The target is a lipoprotein from Pseudomonas.

Target sequence: MKSTKTLAVLAISASLLGCASSSIQTVNVPLEATRQNAGQIGRVTLADWNGQTGLSFFITGAPSGVTLPLRLNSFIYKGSCEKRGPVAYAMNDLVNTKREPVRGWTLSRVAPVPLSTLLAGEYSIVLQTAATDGSFDIFCGDIRQEGAAK

Starting binder sequence: NEDDDEVGGTVIITPKSHRRYKRIVEENFSKKEIDDFAKRMRREGGFSDEIIYYALYQMLLAIQEQ

Here is the predicted structure of the unmutated complex.
């Protein structure tokens, strides 16, 4: 029976924290097709995963003549697609994609980096064909959307 | 910019928008397709249902733009 609670501090900040709203933050990254993959559409959904970043890719296609089943490398680079720096995080360089009934492929990755770190800096995501298919980029997308938050 | 379904940037999935994504996805994918994708997403990355349905919704948007 302790009713002598200090009235709310402005730290009311806590008043809605943990409420039942169940809102989930995600980041949608459009992937732009490279010249070798012109006309294709790609998207990546980013989410926090145990203090790391989960990535869920969808692409509508890959260049003609690639080996099936389609296998791709994925990378996070420092910098933008237009001004790319070094690889920051490599994510299992070669994985089989899953062919989807809706005319495309999916794959999932986990990057060993918090999502907040990626959002605080300038990073880009690249999908690349396997070595047997020439190791060339087929998509790139910029993660940077700090402007919406700042 | 009708909601948090715009492409690019940070998106907040609310209970309302999640219900909308789920309805749209369920209208366009079979239960088996959704269940197979969700099982893989949970196993491979621990993604929540909100993220799973959002990813499927983004697939539909991409395909409709083809």
């Amino acid at each position: 029976m302790k009713s002598t609670k200090t009235l709310a501090v402005l730290a009311i900040s806590a008043s809605l924290l943990g409420c039942a709203s169940s809102s989930i933050q995600t980041v949608n990254v459009p992937l732009e097709a490279t010249r070798q993959n012109a006309g294709q559409i790609g998207r990546v959904t980013l989410a926090d995963w145990n203090g790391q970043t989960g990535l869920s890719f969808f692409i509508t296609g890959a260049p003609s003549g690639v080996t099936l089943p389609l296998r791709l490398n994925s990378f996070i680079y420092k910098g933008s697609c237009e001004k790319r720096g070094p690889v920051a995080y490599a994510m299992n360089d070669l994985v089989n994609t899953k062919r989807e009934p809706v005319r495309g492929w999916t794959l999932s990755r986990v990057a060993p980096v918090p999502l907040s770190t990626l959002l605080a800096g300038e990073y880009s995501i690249v999908l690349q064909t396997a070595a047997t298919d020439g190791s060339f980029d087929i998509f790139c997308g910029d993660i940077r959307q700090e402007g919406a938050a700042k | 910019n009708e909601d948090d379904d715009e492409v690019g940037g940070t998106v907040i999935i609310t209970p309302k928008s999640h219900r909308r994504y789920k309805r749209i996805v369920e209208e366009n994918f079979s239960k088996k397709e959704i269940d197979d994708f969700a099982k893989r997403m949970r196993r491979e990355g621990g993604f929540s249902d909100e993220i799973i349905y959002y990813a499927l919704y983004q697939m539909l948007l991409a395909i409709q733009e083809q």

All structures and binding effects described here were computed, not measured.

## Design 1: Glu44Asp and Phe47Lys

In the starting binder, our first reference, Glu44 in helix 2 grazed target Ser108 and Val110, while the loop residue Phe47 lay against target Ala47, Gly54 and Leu55. With Glu44Asp and Phe47Lys, predicted binding was far weaker. Asp44 kept the same marginal contacts, but Lys47 only brushed target Trp49. Lost aromatic packing was the likelier cause, although the substitutions were not separated.

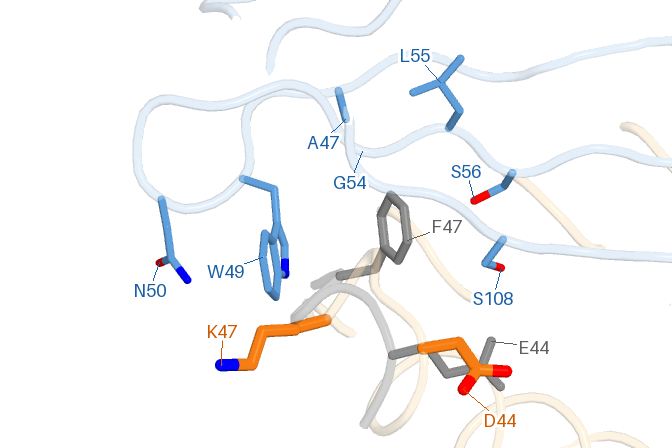
Phe47Lys and Glu44Asp near target Ala47, Trp49 and Ser108, with old side chains gray, new ones orange and target residues blue. Here and below, any dashes link polar atoms that lie close in one sampled model; a bond that most other predictions lack is treated as absent in the text.

## Design 2: Phe47Val and Gln58Ala

Phe47Val shrank the same loop residue, and Gln58Ala removed a helix 3 amide that hydrogen-bonded to target Asn28 and Arg43. Together they gave much looser modelled binding. The binder could not be placed reliably, so there were no contacts to interpret.

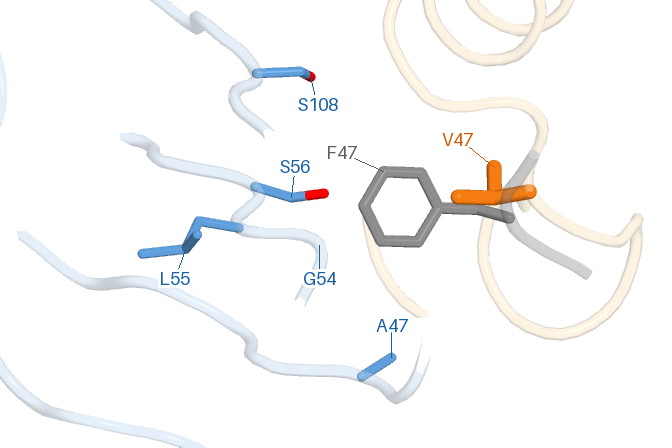
Phe47Val beside target Ala47, Gly54 and Leu55.

## Design 3: Glu44Phe and Ser48Ala

Glu44Phe and Ser48Ala replaced two lightly engaged residues, the first near target Ser108, the second in a loop skimming target Ile24. Predicted affinity stayed about the same. Phe44 packed against target Val95 and Ser108, and Ala48 against Trp49, but losses at binder Val7 and Gly9 may have offset these gains.

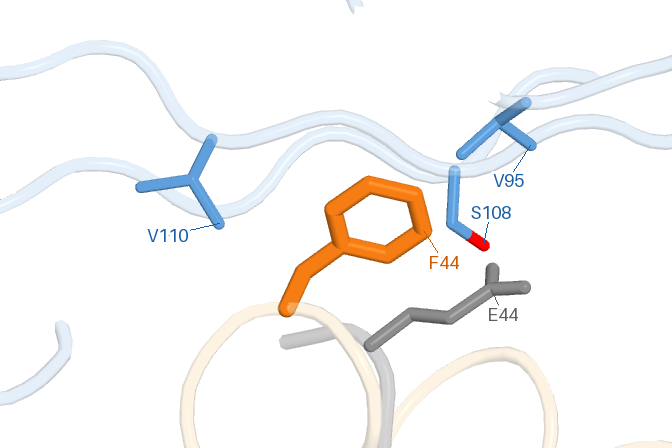
Glu44Phe with target Val95, Ser108 and Val110.

## Design 4: Gln58Trp

Gln58Trp put a bulky ring where glutamine had bonded to target Asn28 and Arg43. In this variant, the computed association was far weaker than in the reference. Trp58 still leaned on Asn28 but made neither hydrogen bond, and binder Gly8 lost its backbone bond to Asn28. A rigid indole probably suited this polar patch poorly.

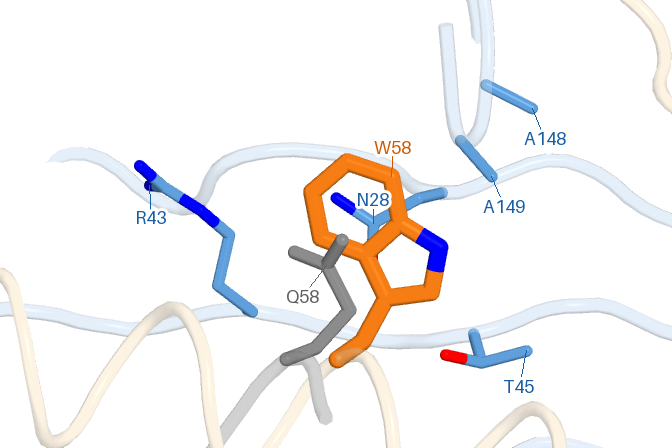
Gln58Trp among target Asn28, Arg43 and Thr45.

## Design 5: Gln58Arg

Gln58Arg offered the glutamine's two partners a long, positively charged side chain. The prediction was tighter binding, and this design became the reference. Arg58 kept the packing and hydrogen bond with target Asn28, though not the bond to Arg43, and new backbone bonds appeared elsewhere, including binder Gly8 to target Glu146. A flexible hydrogen-bond donor may have satisfied Asn28 while letting the binder settle more favorably.

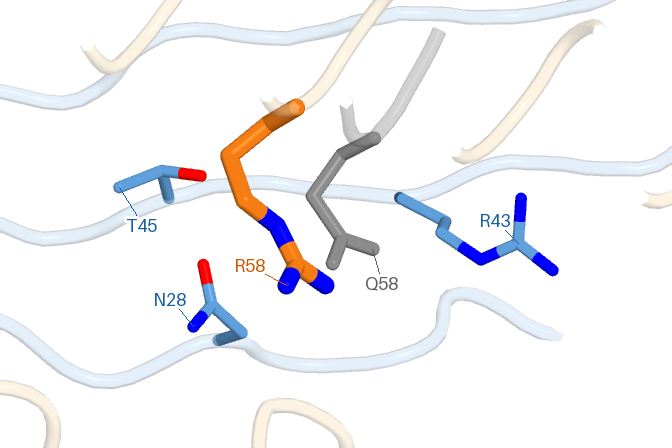
Gln58Arg among target Asn28, Arg43 and Thr45.

## Design 6: Ser48Pro

Ser48Pro changed a loop residue that now rested on target Trp49. Predicted affinity went up, and the substitution joined Arg58 in the reference. Pro48 also rested on Trp49, while binder Gly45 lost its hydrogen bond to that residue. Proline plausibly stiffened the loop and presented a nonpolar ring to the indole.

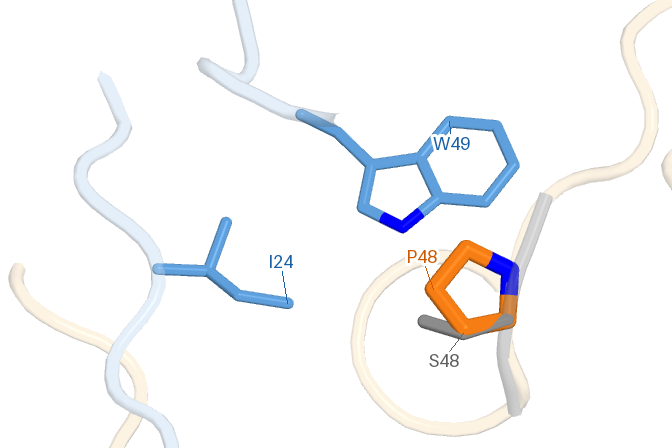
Ser48Pro with target Ile24 and Trp49.

## Design 7: Pro15Lys

Pro15Lys altered a helix 1 residue in faint contact with target Ser22. Modelled binding was about as strong as in the reference. Lys15 was equally detached, suggesting that this side chain contributed little.

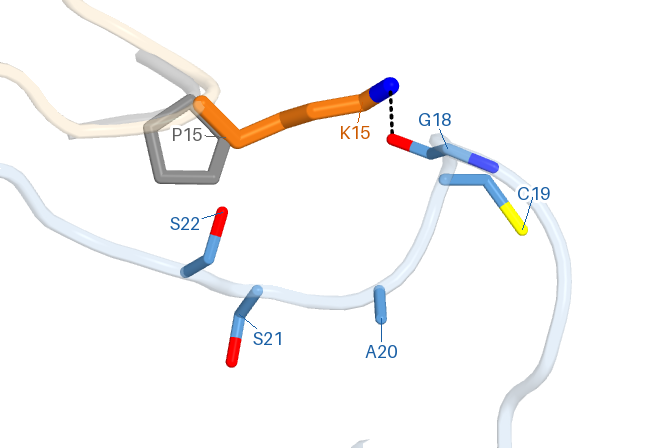
Pro15Lys near target Ser21 and Ser22.

## Design 8: Gly8Arg

Gly8Arg added a side chain to a loop residue whose backbone bonded to that of target Glu146. Introducing it left predicted binding steady. Arg8 only grazed Glu146, but binder Gly9 gained a backbone bond to target Asn28, perhaps in compensation.

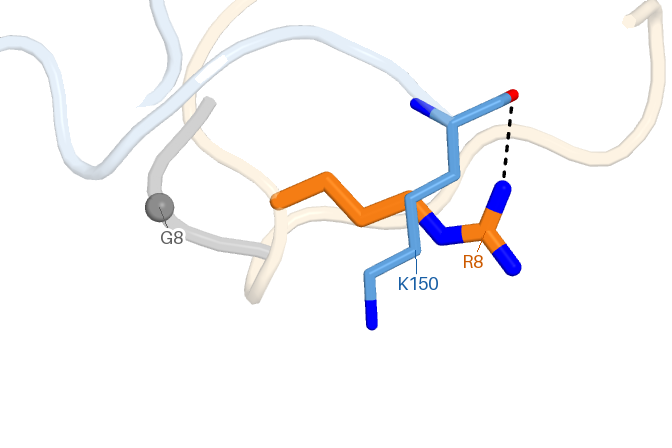
Gly8Arg near target Lys150, with the old binder superposed on the new pose.

## Design 9: Ile13Lys

Ile13Lys fell in the binder's strand, where isoleucine paired its backbone with target Ile24 and packed against Ile24 and Thr26. Computed affinity dropped sharply. Lys13 kept none of this, merely brushing target Ser23, and binder Ile12 came off target Gln25. A hydrophobic, beta-branched residue probably held this end of the strand in place.

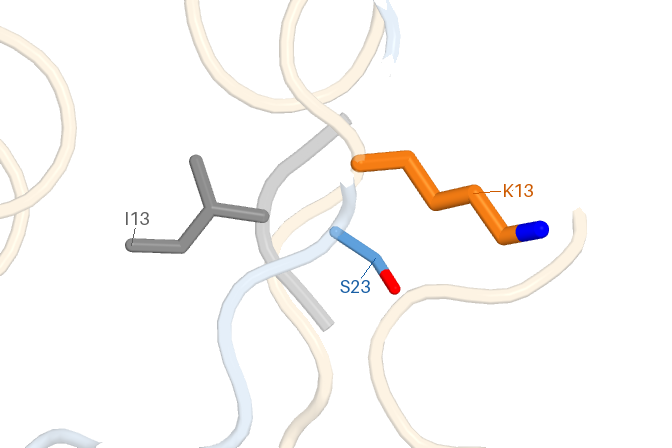
Ile13Lys near target Ser23, with the old binder superposed on the new pose.

## Design 10: Glu33Lys

Glu33Lys reversed a charge in helix 2, where the glutamate lay against target Pro101. The predicted interaction was about as strong as before. Lys33 formed a salt bridge with target Glu100, while binder Phe37 lost contact with target Thr106. Salt bridges often gain little once the cost of shedding water is paid.

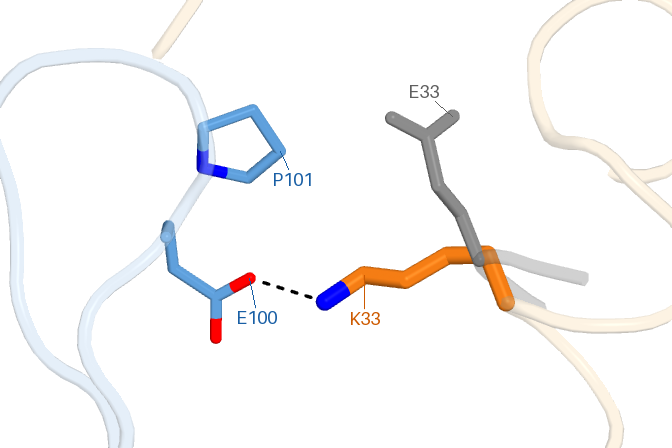
Glu33Lys with target Glu100 and Pro101.

## Design 11: Arg58Pro

Arg58Pro removed the helix 3 arginine that bonded to target Asn28. The result was much looser computed binding. Pro58 touched Asn28 without a hydrogen bond, as tryptophan had. Lacking a backbone amide hydrogen, proline may also have distorted the helix.

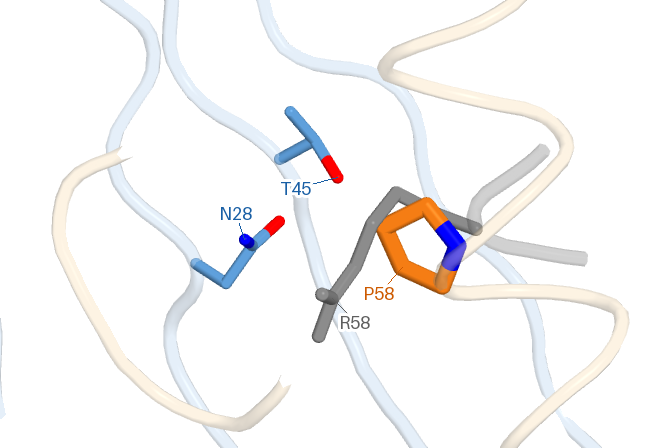
Arg58Pro beside target Asn28 and Thr45.

## Design 12: Gly9Asn and Met59Ile

Gly9Asn changed a loop residue that skimmed target Thr26, Val27, Asn28 and Glu146, and Met59Ile a helix 3 residue lying against target Phe58 and Glu100. Predicted affinity rose, and both were carried into the reference. Asn9 paired its backbone with target Asn28, bonded to the backbones of Asn28, Arg144 and Glu146, and packed against Gln145 and Glu146. Ile59 sat on target Phe58 and Thr106. Bridging two target segments through Asn9 was an attractive explanation, but neither substitution was tested alone.

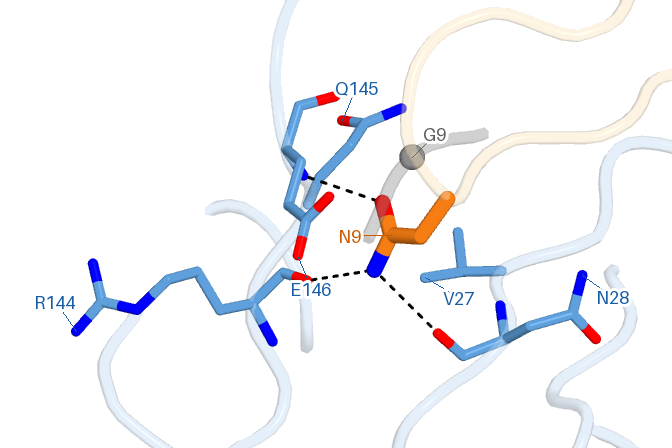
Gly9Asn among target Asn28, Arg144, Gln145 and Glu146.

## Design 13: Ile51Val

Ile51Val trimmed a helix 3 side chain nestled against target Ile24, Ala47 and Trp49. Modelled binding roughly matched the reference. Val51 no longer reached Trp49 but kept the other two contacts, which apparently sufficed.

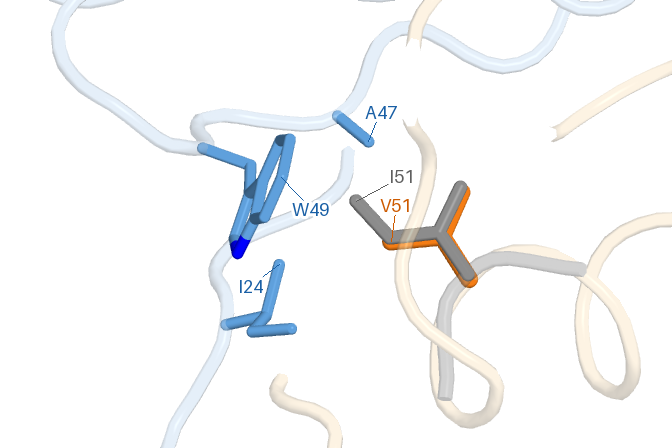
Ile51Val with target Ile24, Ala47 and Trp49.

## Design 14: Phe47Glu and Arg58Ser

Phe47Glu replaced the ring now lying on target Gly54 and Val110, and Arg58Ser shortened the partner of target Asn28. With both introduced, predicted binding loosened. Glu47 made only glancing contacts, while Ser58 bonded to target Arg43 and Thr45 instead of Asn28. Either lost nonpolar packing or the changed hydrogen bonds could have been responsible.

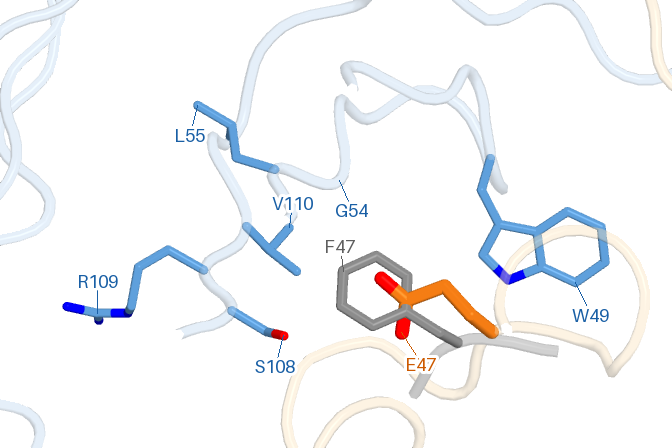
Phe47Glu near target Trp49, Gly54 and Val110.

## Design 15: Thr10Asn

Thr10Asn exchanged a strand residue that hydrogen-bonded to target Gln145. Computed affinity was essentially unchanged. Asn10 lost that bond and touched the target only lightly, so the bond seemed dispensable.

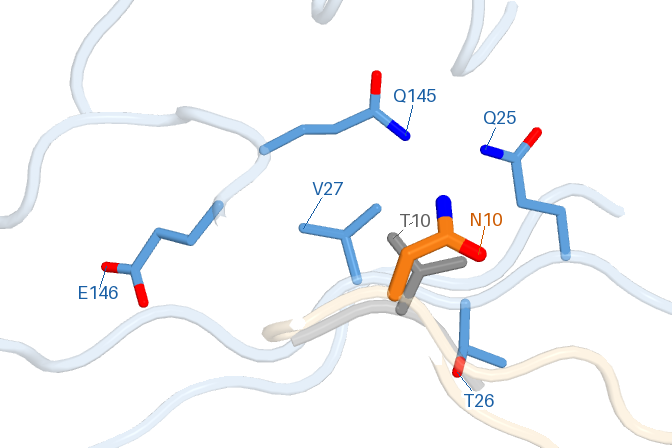
Thr10Asn beside target Gln25, Val27 and Gln145.

## Design 16: Gln66Leu

Gln66Leu altered the binder's C-terminal residue, which leaned on target Arg103. This variant was predicted to bind about as strongly as the reference. Leu66 lay against target Thr60 instead, apparently an even trade.

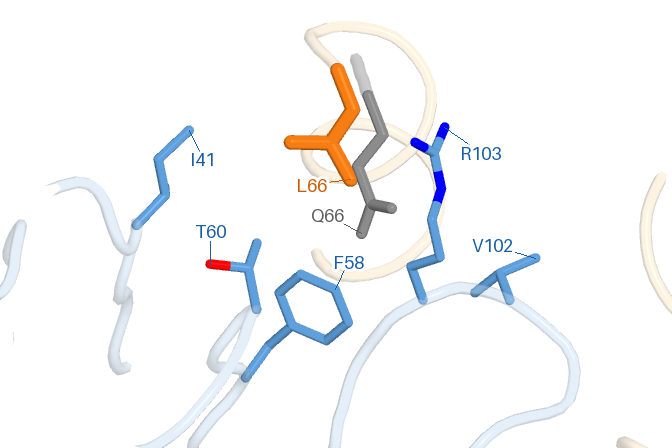
Gln66Leu with target Thr60 and Arg103.

## Design 17: His18Phe

His18Phe changed a helix 1 residue with no persistent target contact. On introducing it, we saw steady modelled binding. Phe18 did not engage the target either, which presumably explained the indifference.

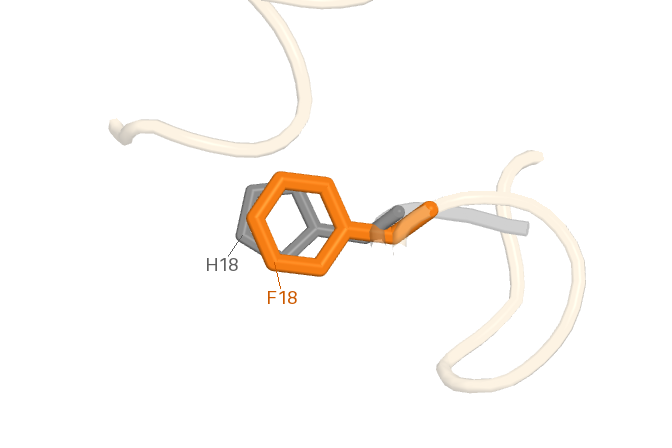
His18Phe, with no target residue near enough to be drawn.

## Design 18: Ala55Lys

Ala55Lys lengthened a helix 3 residue that just reached target Ser56. Predicted affinity fell steeply. Lys55 packed against Ser56 and bonded to its backbone, but binder Arg58 lost its bond to target Asn28, and binder Ile59 came off target Phe58. The lysine probably wedged the helix away from more useful contacts.

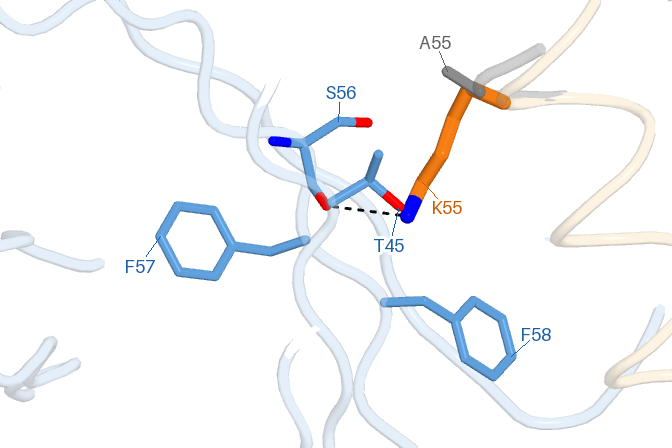
Ala55Lys among target Thr45, Ser56 and Phe58.

## Design 19: Ile12Val

Ile12Val shortened a strand residue resting on target Gln25. Computed binding was about as strong as in the reference. Val12 only brushed target Ser23, Ile24 and Gln25, suggesting that a strand-favoring residue was enough here.

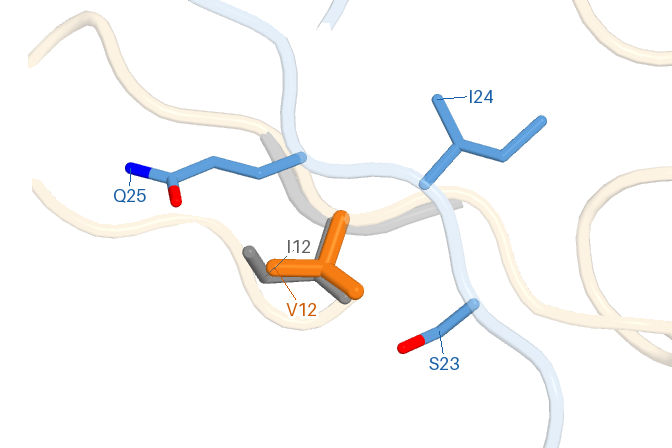
Ile12Val beside target Ser23, Ile24 and Gln25.

## The best design and what the target wants

Design 12 was the best of the series, with far better predicted binding than the start and a confidently modelled interface. It carried Gly9Asn, Ser48Pro, Gln58Arg and Met59Ile.

Its sequence: NEDDDEVGNTVIITPKSHRRYKRIVEENFSKKEIDDFAKRMRREGGFPDEIIYYALYRILLAIQEQ

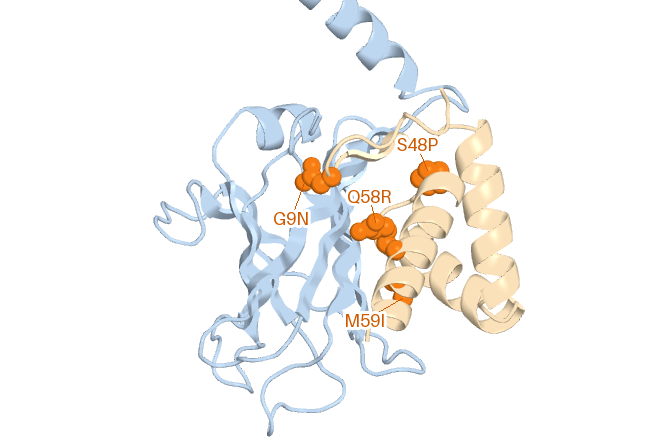
The final complex, with the target pale blue, the binder pale orange and side chains that differ from the start as orange spheres.

The predictions favored a binder strand paired through Val11 and Ile13 with target Thr26 and Ile24, with a hydrophobic side chain at binder position 13. They also favored Asn9, bridging target Asn28 and the segment around Glu146, in combination with Ile59 against target Phe58.

In the binder's loop before helix 3, the preferred residues were phenylalanine at 47 and proline at 48, the latter on target Trp49. Every design lacking Phe47 fared worse, though each carried a second substitution. Along helix 3, the models favored an aliphatic residue at 51, a small one at 55 and a long, flexible hydrogen-bond donor at 58 to meet target Asn28, arginine being the best tried.

The predictions argued against lysine at binder positions 13 and 55, tryptophan or proline at 58, and probably charged or smaller residues at 47. The substitutions tried at 8, 10, 12, 15, 18, 33 and 66 made little difference, so those positions appeared to offer the most freedom.